Fitting a minibinder to a RelE/ParE family toxin

How can a small helical protein cover a water-repelling patch while satisfying the polar groups around it? The target, a type II toxin-antitoxin system RelE/ParE family toxin from Nitratireductor, poses this problem with strands that display tryptophan and leucines, bordered by acids and amides.

Target sequence: MALKVKFESADEFKLAWADYGLSEDALSLLKRNIARNPVIGKASKNDPQIRRCRFRQHVVAYTVLDTNLDKGEVVIWLLNVTPAQEPQSALGRWSRRALAGAAWVMRFRRGDLPGDDDDE

Starting binder: QSKPAEFRNSALIKTLIAIRNNPEKEGIGFDQLNEIAREVRAKLAENPDVTSEKEVKDLVEEVMAEVLARQ

A model of the two together, with the target as the first chain:
């Protein structure tokens, strides 16, 4: 029995996706990757219902809602997109593509990418 | 600093997920959840003194009641 996977998007996800210039083709690829394996994203320790997966230079936060599992349906709720921090598991610290060094990472906070504006 | 804004956004998202997963609240659709999120974010921007998860949850519940009453 194949699960039917439906996607919903938070406004924050849509705005961030567009703000980062990510295309509709990229969104279709993201959706296919998650639909093939909805648990591909790593569950957060503090909020285990939130999963994060790397997509290109970004991290997508989403949750899997299984309220209609008896009908063979799950909903993936796409929550947000943030710049990727090169995780230790990928290569250790920081993406060499950021090239700004390790200090900029943190960005989880939102549109403050220190990147090239780091005041060298 | 921007750390409080990140905390408040995280608390908001967690609360919305809990609402969606609550079987007693099955009448809430994703369009309504987006509307709730927009209104809570606007109120948080106007009220930087909101700094705890409980305050964020209380604000979400208040806004949710308002949004649902418009149905």
């Amino acid at each position: 029995m194949a699960l039917k996977v439906k996607f919903e998007s938070a406004d924050e996800f849509k705005l961030a996706w567009a703000d980062y210039g990510l295309s509709e083709d990229a969104l279709s690829l993201l959706k296919r990757n998650i639909a093939r394996n909805p648990v591909i994203g790593k569950a957060s320790k503090n909020d285990p219902q939130i999963r994060r997966c790397r997509f290109r230079q970004h991290v997508v936060a989403y949750t899997v809602l299984d309220t209609n599992l008896d009908k063979g349906e799950v909903v993936i709720w796409l929550l947000n997109v943030t710049p990727a921090q090169e995780p230790q598991s990928a290569l250790g610290r920081w993406s060499r593509r950021a090239l700004a060094g390790a200090a900029w990472v943190m960005r989880f906070r939102r549109g403050d990418l220190p990147g090239d504006d780091d005041d060298e | 600093q921007s750390k409080p804004a990140e905390f408040r956004n995280s608390a908001l998202i967690k609360t919305l997920i809990a609402i969606r997963n609550n079987p007693e609240k099955e009448g809430i659709g994703f369009d309504q959840l987006n509307e709730i999120a927009r209104e809570v974010r606007a109120k948080l921007a106007e009220n930087p003194d909101v700094t705890s998860e409980k305050e964020v949850k209380d604000l979400v519940e208040e806004v949710m009641a308002e949004v649902l009453a418009r149905q």

At the start, the binder's first two helices cover target Leu65, Trp77 and Leu79, with salt bridges to target Asp11, Glu12 and Asp47. Each mutant is made from the best design so far, called the parent, and compared with it. All replacements are in the binder. Structures and binding outcomes alike are computer predictions, not measurements.

Problem. How does E6L/R20Q, in the first helix, fare?

Solution. It is strongly disfavored by the calculation, and the parent stays. Binder Glu6 has no steady contact, whereas Arg20 rests against target Leu65. The shorter glutamine may cover that leucine less well, but the mutant cannot be placed reliably, so this is an inference.

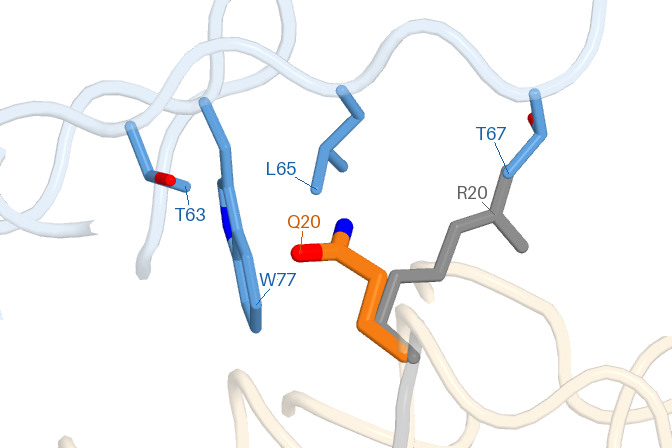
R20Q near target Thr63, Leu65 and Trp77, with the old side chain gray, the new one orange and target residues blue. In every panel, a dashed line is a polar contact in that particular model; the text follows the consensus of the predictions, so the two can differ.

Problem. What does F30Y/N34Q do in the second helix?

Solution. The pair is predicted to be very harmful and is dropped. Binder Phe30 lies against target Glu8, Leu65, Val75 and Trp77, while binder Asn34 hydrogen-bonds to target Asp11 and the backbone of Ser9 and Asp11. An added hydroxyl or a longer amide could upset this fit, though no dependable pose shows how.

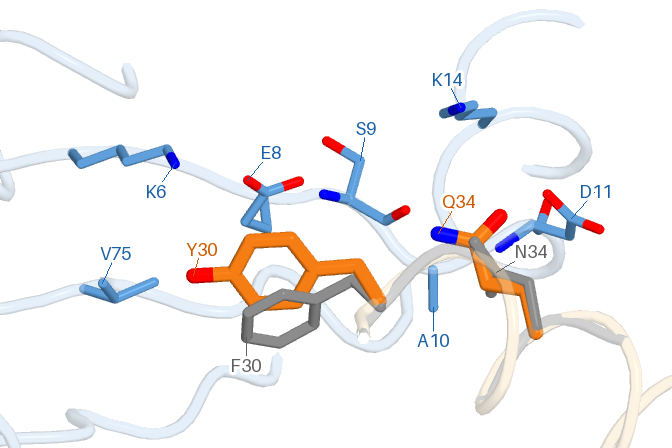
F30Y/N34Q beside target Glu8, Ser9, Asp11 and Val75.

Problem. What follows from I17V/L33P/N34L?

Solution. The calculation strongly disfavors it and finds no convincing placement. Binder Ile17 and Leu33 both touch target Trp77 in the parent. Valine offers less surface, proline tends to break helices, and leucine cannot make the side-chain hydrogen bonds of binder Asn34. Any of these could contribute.

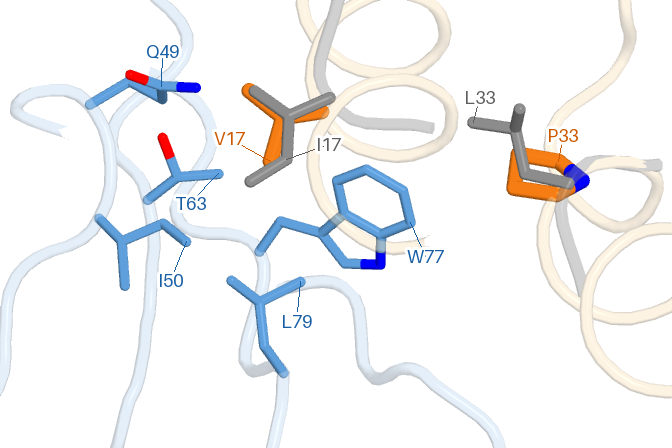
I17V/L33P with target Gln49, Ile50, Thr63 and Trp77.

Problem. How does E6N/I17V/R20L compare with the parent?

Solution. It is predicted to be very harmful, leaving the pose uncertain. Binder Glu6 has no regular partner, but Ile17 meets target Gln49, Ile50, Thr63 and Trp77, and binder Arg20 covers target Leu65. Shortening both contacting side chains may loosen the first helix's fit.

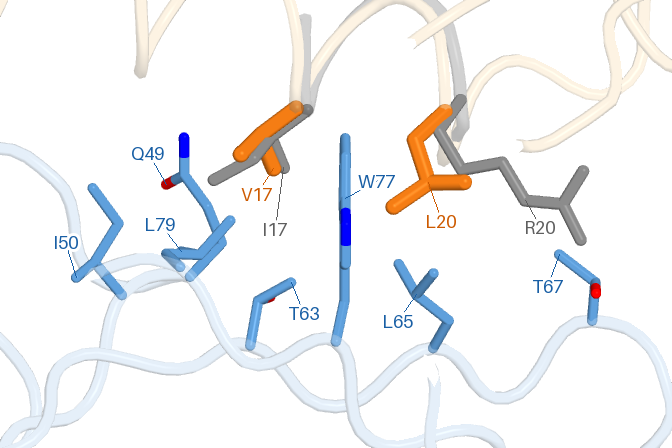
I17V/R20L with target Ile50, Thr63, Leu65 and Trp77.

Problem. What is the effect of S2P/F30Y/L33I?

Solution. This mutant is heavily disfavored by the calculation and has no reliable pose. Binder Ser2, in a loop, only grazes target Asp112, so the replacements beside target Trp77 are likelier causes. Tyrosine brings a hydroxyl to a largely nonpolar patch, and isoleucine branches near the backbone, suiting helices less than leucine.

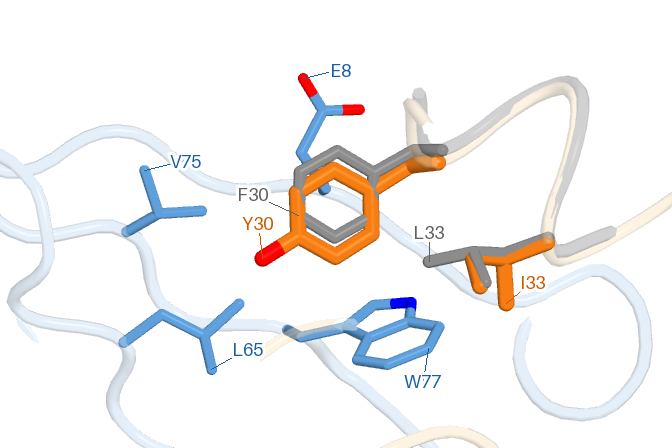
F30Y/L33I near target Glu8, Leu65, Val75 and Trp77.

Problem. Where does R20V/N34R lead?

Solution. It is predicted to do great harm, and the starting design remains the parent. Valine may fall short of target Leu65, while arginine may be too long to reproduce the bonds from binder Asn34 to target Ser9 and Asp11. Without a trustworthy pose, both explanations are tentative.

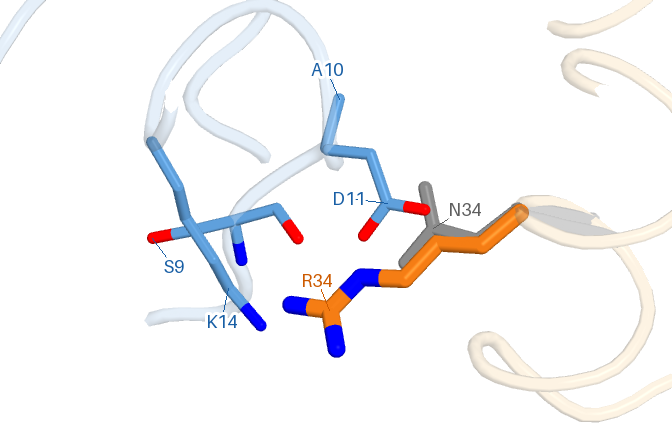
N34R beside target Ser9, Ala10 and Asp11.

Problem. What happens with I17K/F30M/A37Y?

Solution. It is favored by the calculation and becomes the parent. Where isoleucine offered only packing, binder Lys17 hydrogen-bonds to target Gln49, Thr63 and the Val64 backbone while lying along Thr63 and Leu65. A hydrocarbon stem with a polar tip plausibly suits this border of the patch. Binder Met30 keeps phenylalanine's partners except target Val75, and binder Tyr37 reaches target Ala10, Trp77 and Leu79, where alanine made no steady contact.

The pose also shifts. Binder Ser10 gains contact with target Asp47 and Gln49, while binder Lys14 loses its salt bridge and Asn34 lets go of target Ala10 and the Asp11 backbone. No single replacement can take the credit.

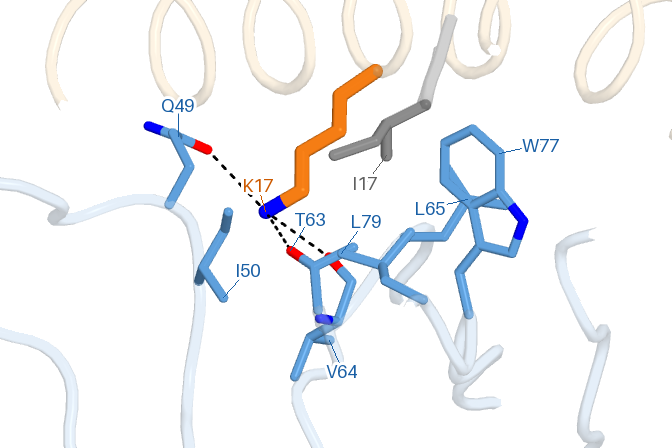
I17K among target Gln49, Thr63, Val64 and Leu65.

Problem. How does E6K/N21R, in the first helix, turn out?

Solution. It is predicted to be helpful, and both replacements carry forward. In the shifted parent, binder Glu6 lies against target Asn46 and Asp47, whereas Lys6 only brushes Asp47. Binder Asn21 skims target Leu65 and Asp66, and Arg21 has no steady partner here. With no contact gained, the benefit may come from better charge balance near target acids.

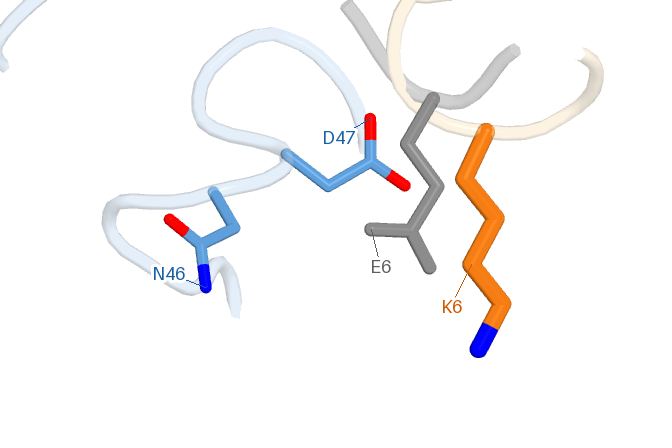
E6K beside target Asn46 and Asp47.

Problem. What comes of K17S/R20L/L33I?

Solution. The calculation strongly disfavors it, and no clear pose emerges. Serine is probably too short for the hydrogen bonds of binder Lys17. Leucine cannot keep the salt bridge that binder Arg20 now makes with target Asp66, and isoleucine may fit differently against target Leu65 and Trp77.

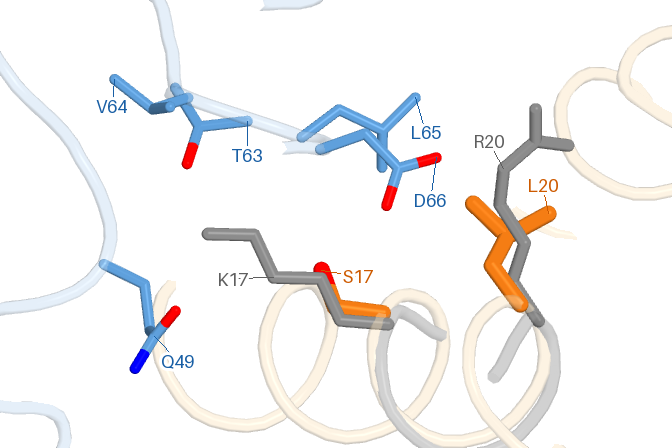
K17S/R20L with target Gln49, Thr63, Leu65 and Asp66.

Problem. How does I13L/K14R/L33F fare?

Solution. It is predicted to be very harmful and is set aside. Binder Leu13 keeps most of isoleucine's partners but loses target Leu79. Binder Arg14 and Phe33 only skim target Gln49 and Trp77, respectively, where their predecessors sat closely, and binder Ser10 stops packing against target Asp47. Each replacement preserves charge or nonpolar character, which suggests that shape matters here.

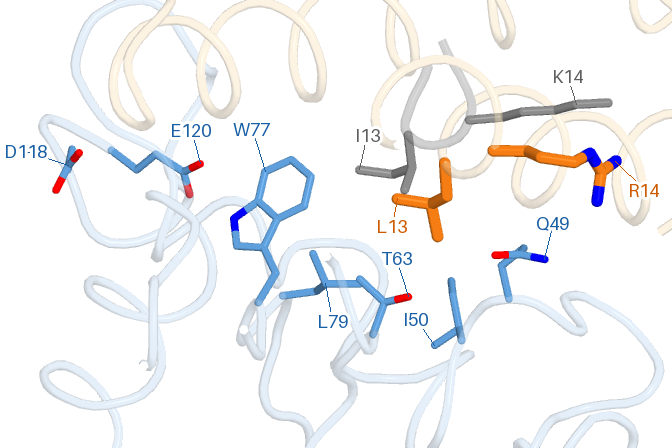
I13L/K14R near target Gln49, Ile50, Trp77 and Leu79.

Problem. What does I13Q/L33Y/N34F do?

Solution. It is disfavored by a wide margin, and the calculation cannot place it securely. Glutamine puts a polar amide where binder Ile13 meets target Ile50, Trp77 and Leu79. Tyrosine may crowd that tryptophan, and phenylalanine cannot supply the hydrogen bonds from binder Asn34 to target Trp77 and the Ser9 backbone.

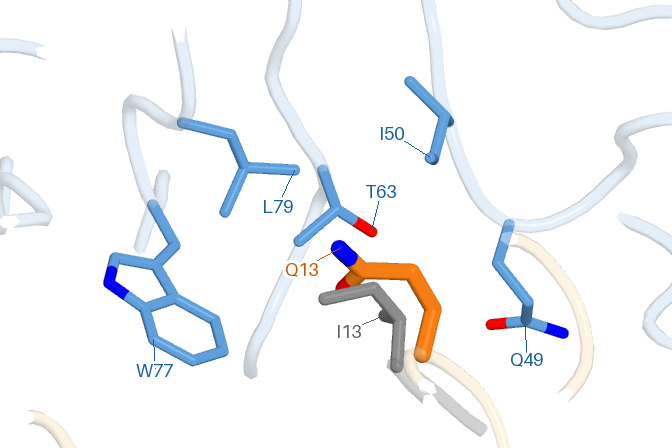
I13Q among target Ile50, Thr63, Trp77 and Leu79.

Problem. What is the outcome of K3P/R41S?

Solution. The calculation favors it, making it the new parent. Binder position 3, in a loop, has no steady contact before or after. In the second helix, Ser41 gives up arginine's salt bridge to target Glu12, and binder Leu33 loses touch with target Leu65. The contacts do not explain the gain, although that bridge appears dispensable.

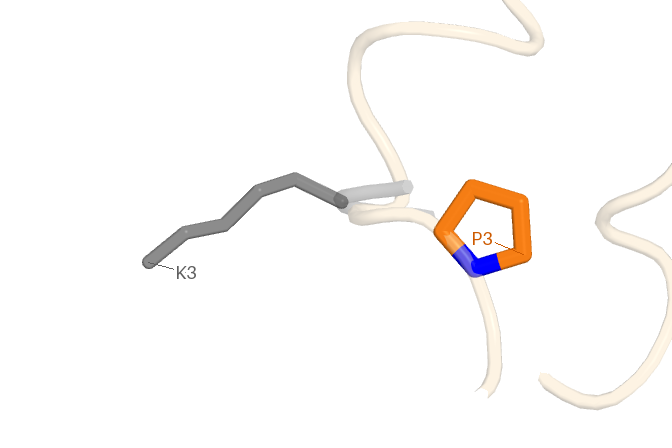
K3P, with no target residue close enough to draw.

Problem. What about T15Q/N47R, in the first helix and a loop?

Solution. The pair is predicted to be very harmful and yields no dependable pose. Neither binder Thr15 nor Asn47 steadily touches the target in the parent, so contacts offer no explanation. An effect on the binder's own fold is possible.

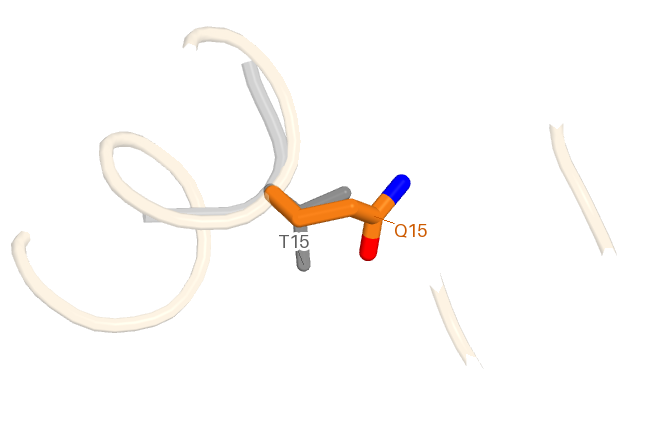
T15Q, with no target residue within drawing range.

Problem. How does N9M/K54E, in the first and third helices, compare?

Solution. It is predicted to be harmless but no real help, so the parent stays. Binder Met9 grazes target Ile50 just as asparagine does, and binder position 54 remains without a steady partner. Binder Ser10 loses contact with target Pro48 at no evident cost.

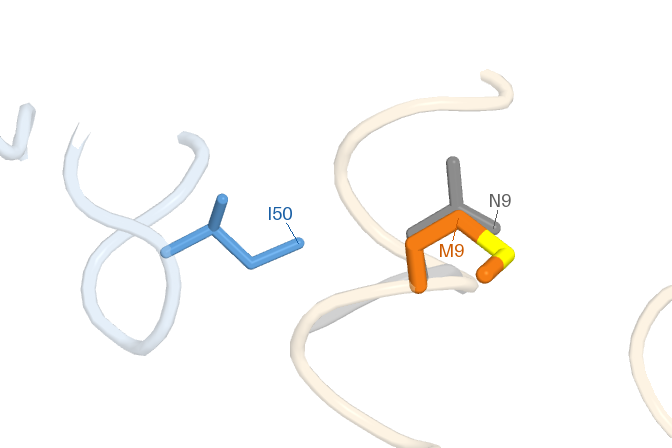
N9M beside target Ile50.

Problem. What follows from the loop replacements P4L/V50I?

Solution. The calculation is roughly indifferent, and the parent is kept. Neither position engages the target before or after. Elsewhere, binder Leu33 regains target Leu65, while packing of binder Ser10 and Lys17 against target Pro48 and Thr63, respectively, is lost, as is the bridge from binder Arg20 to target Asp66. These changes may be minor or may offset one another.

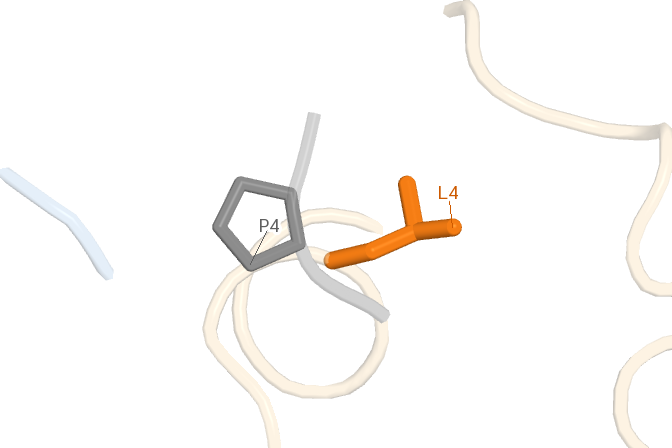
P4L, with no target residue near enough to show.

Problem. What happens with T15Q/V50I?

Solution. It is strongly disfavored by the calculation, with no secure placement. Neither position has a steady target contact to lose. Because V50I is tolerated alongside P4L and both mutants carrying T15Q fare badly, suspicion falls on T15Q, though it is never tested alone.

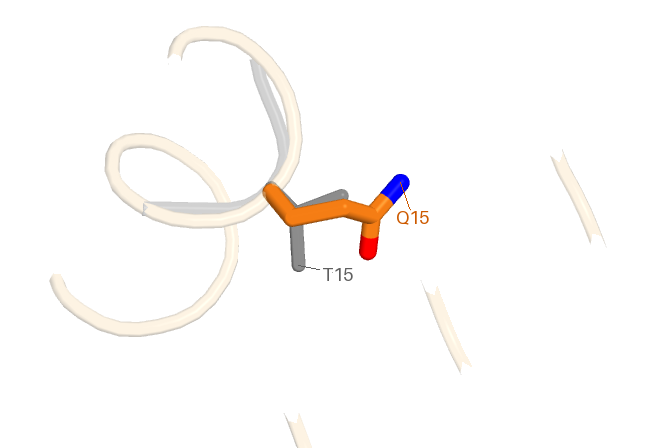
T15Q, shown with no target residue nearby.

Problem. What is the effect of K6R/R38E?

Solution. It is predicted to be very harmful, and the parent stands. Binder Lys6 only brushes target Asn46 and Asp47, and arginine preserves its charge. Binder Arg38 forms a salt bridge with target Asp11, so glutamate would set acid against acid. That repulsion is the likelier cause, but the pose is unresolved and the replacements are not separated.

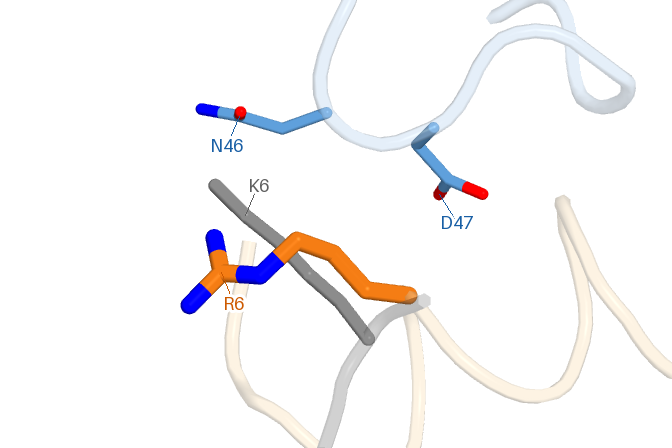
K6R near target Asn46 and Asp47.

The best design overall carries K3P/E6K/I17K/N21R/F30M/A37Y/R41S. The calculation favors it greatly over the start and models its interface with confidence.

Final binder: QSPPAKFRNSALIKTLKAIRRNPEKEGIGMDQLNEIYREVSAKLAENPDVTSEKEVKDLVEEVMAEVLARQ

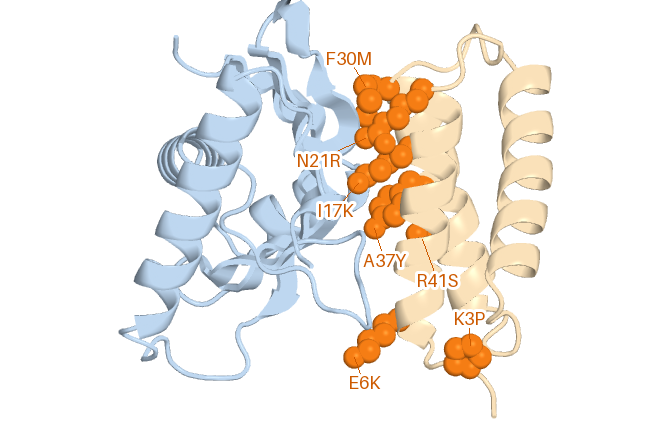
The final complex, with the target pale blue, the binder pale orange and side chains that differ from the start as orange spheres.

The predictions favor a binder that covers target Trp77, Leu65 and Leu79 with closely fitting, mostly nonpolar side chains. Binder Ile13, Leu16 and Leu33 supply aliphatic surface, Met30 a flexible chain and Tyr37 a broad ring.

Around this center they favor polar groups of suitable reach. Small binder Ser10 bonds to target Asp47 and the Gln49 backbone, long binder Lys17 to target Gln49, Thr63 and the Val64 backbone, and the short amide of binder Asn34 to target Trp77 and the Ser9 backbone. Binder Arg20 and Arg38 pair with target Asp66 and Asp11, and in the final model binder Arg21 reaches the backbone of target Leu65.

Since every mutant combines replacements, the cautions are inferences. The predictions argue against acids facing target Asp11 or Asp47, shortening binder Arg20, reshaping Ile13 or Leu33, enlarging Asn34, and tyrosine at position 30. They also suggest keeping binder Thr15, even though it has no steady contact with the target.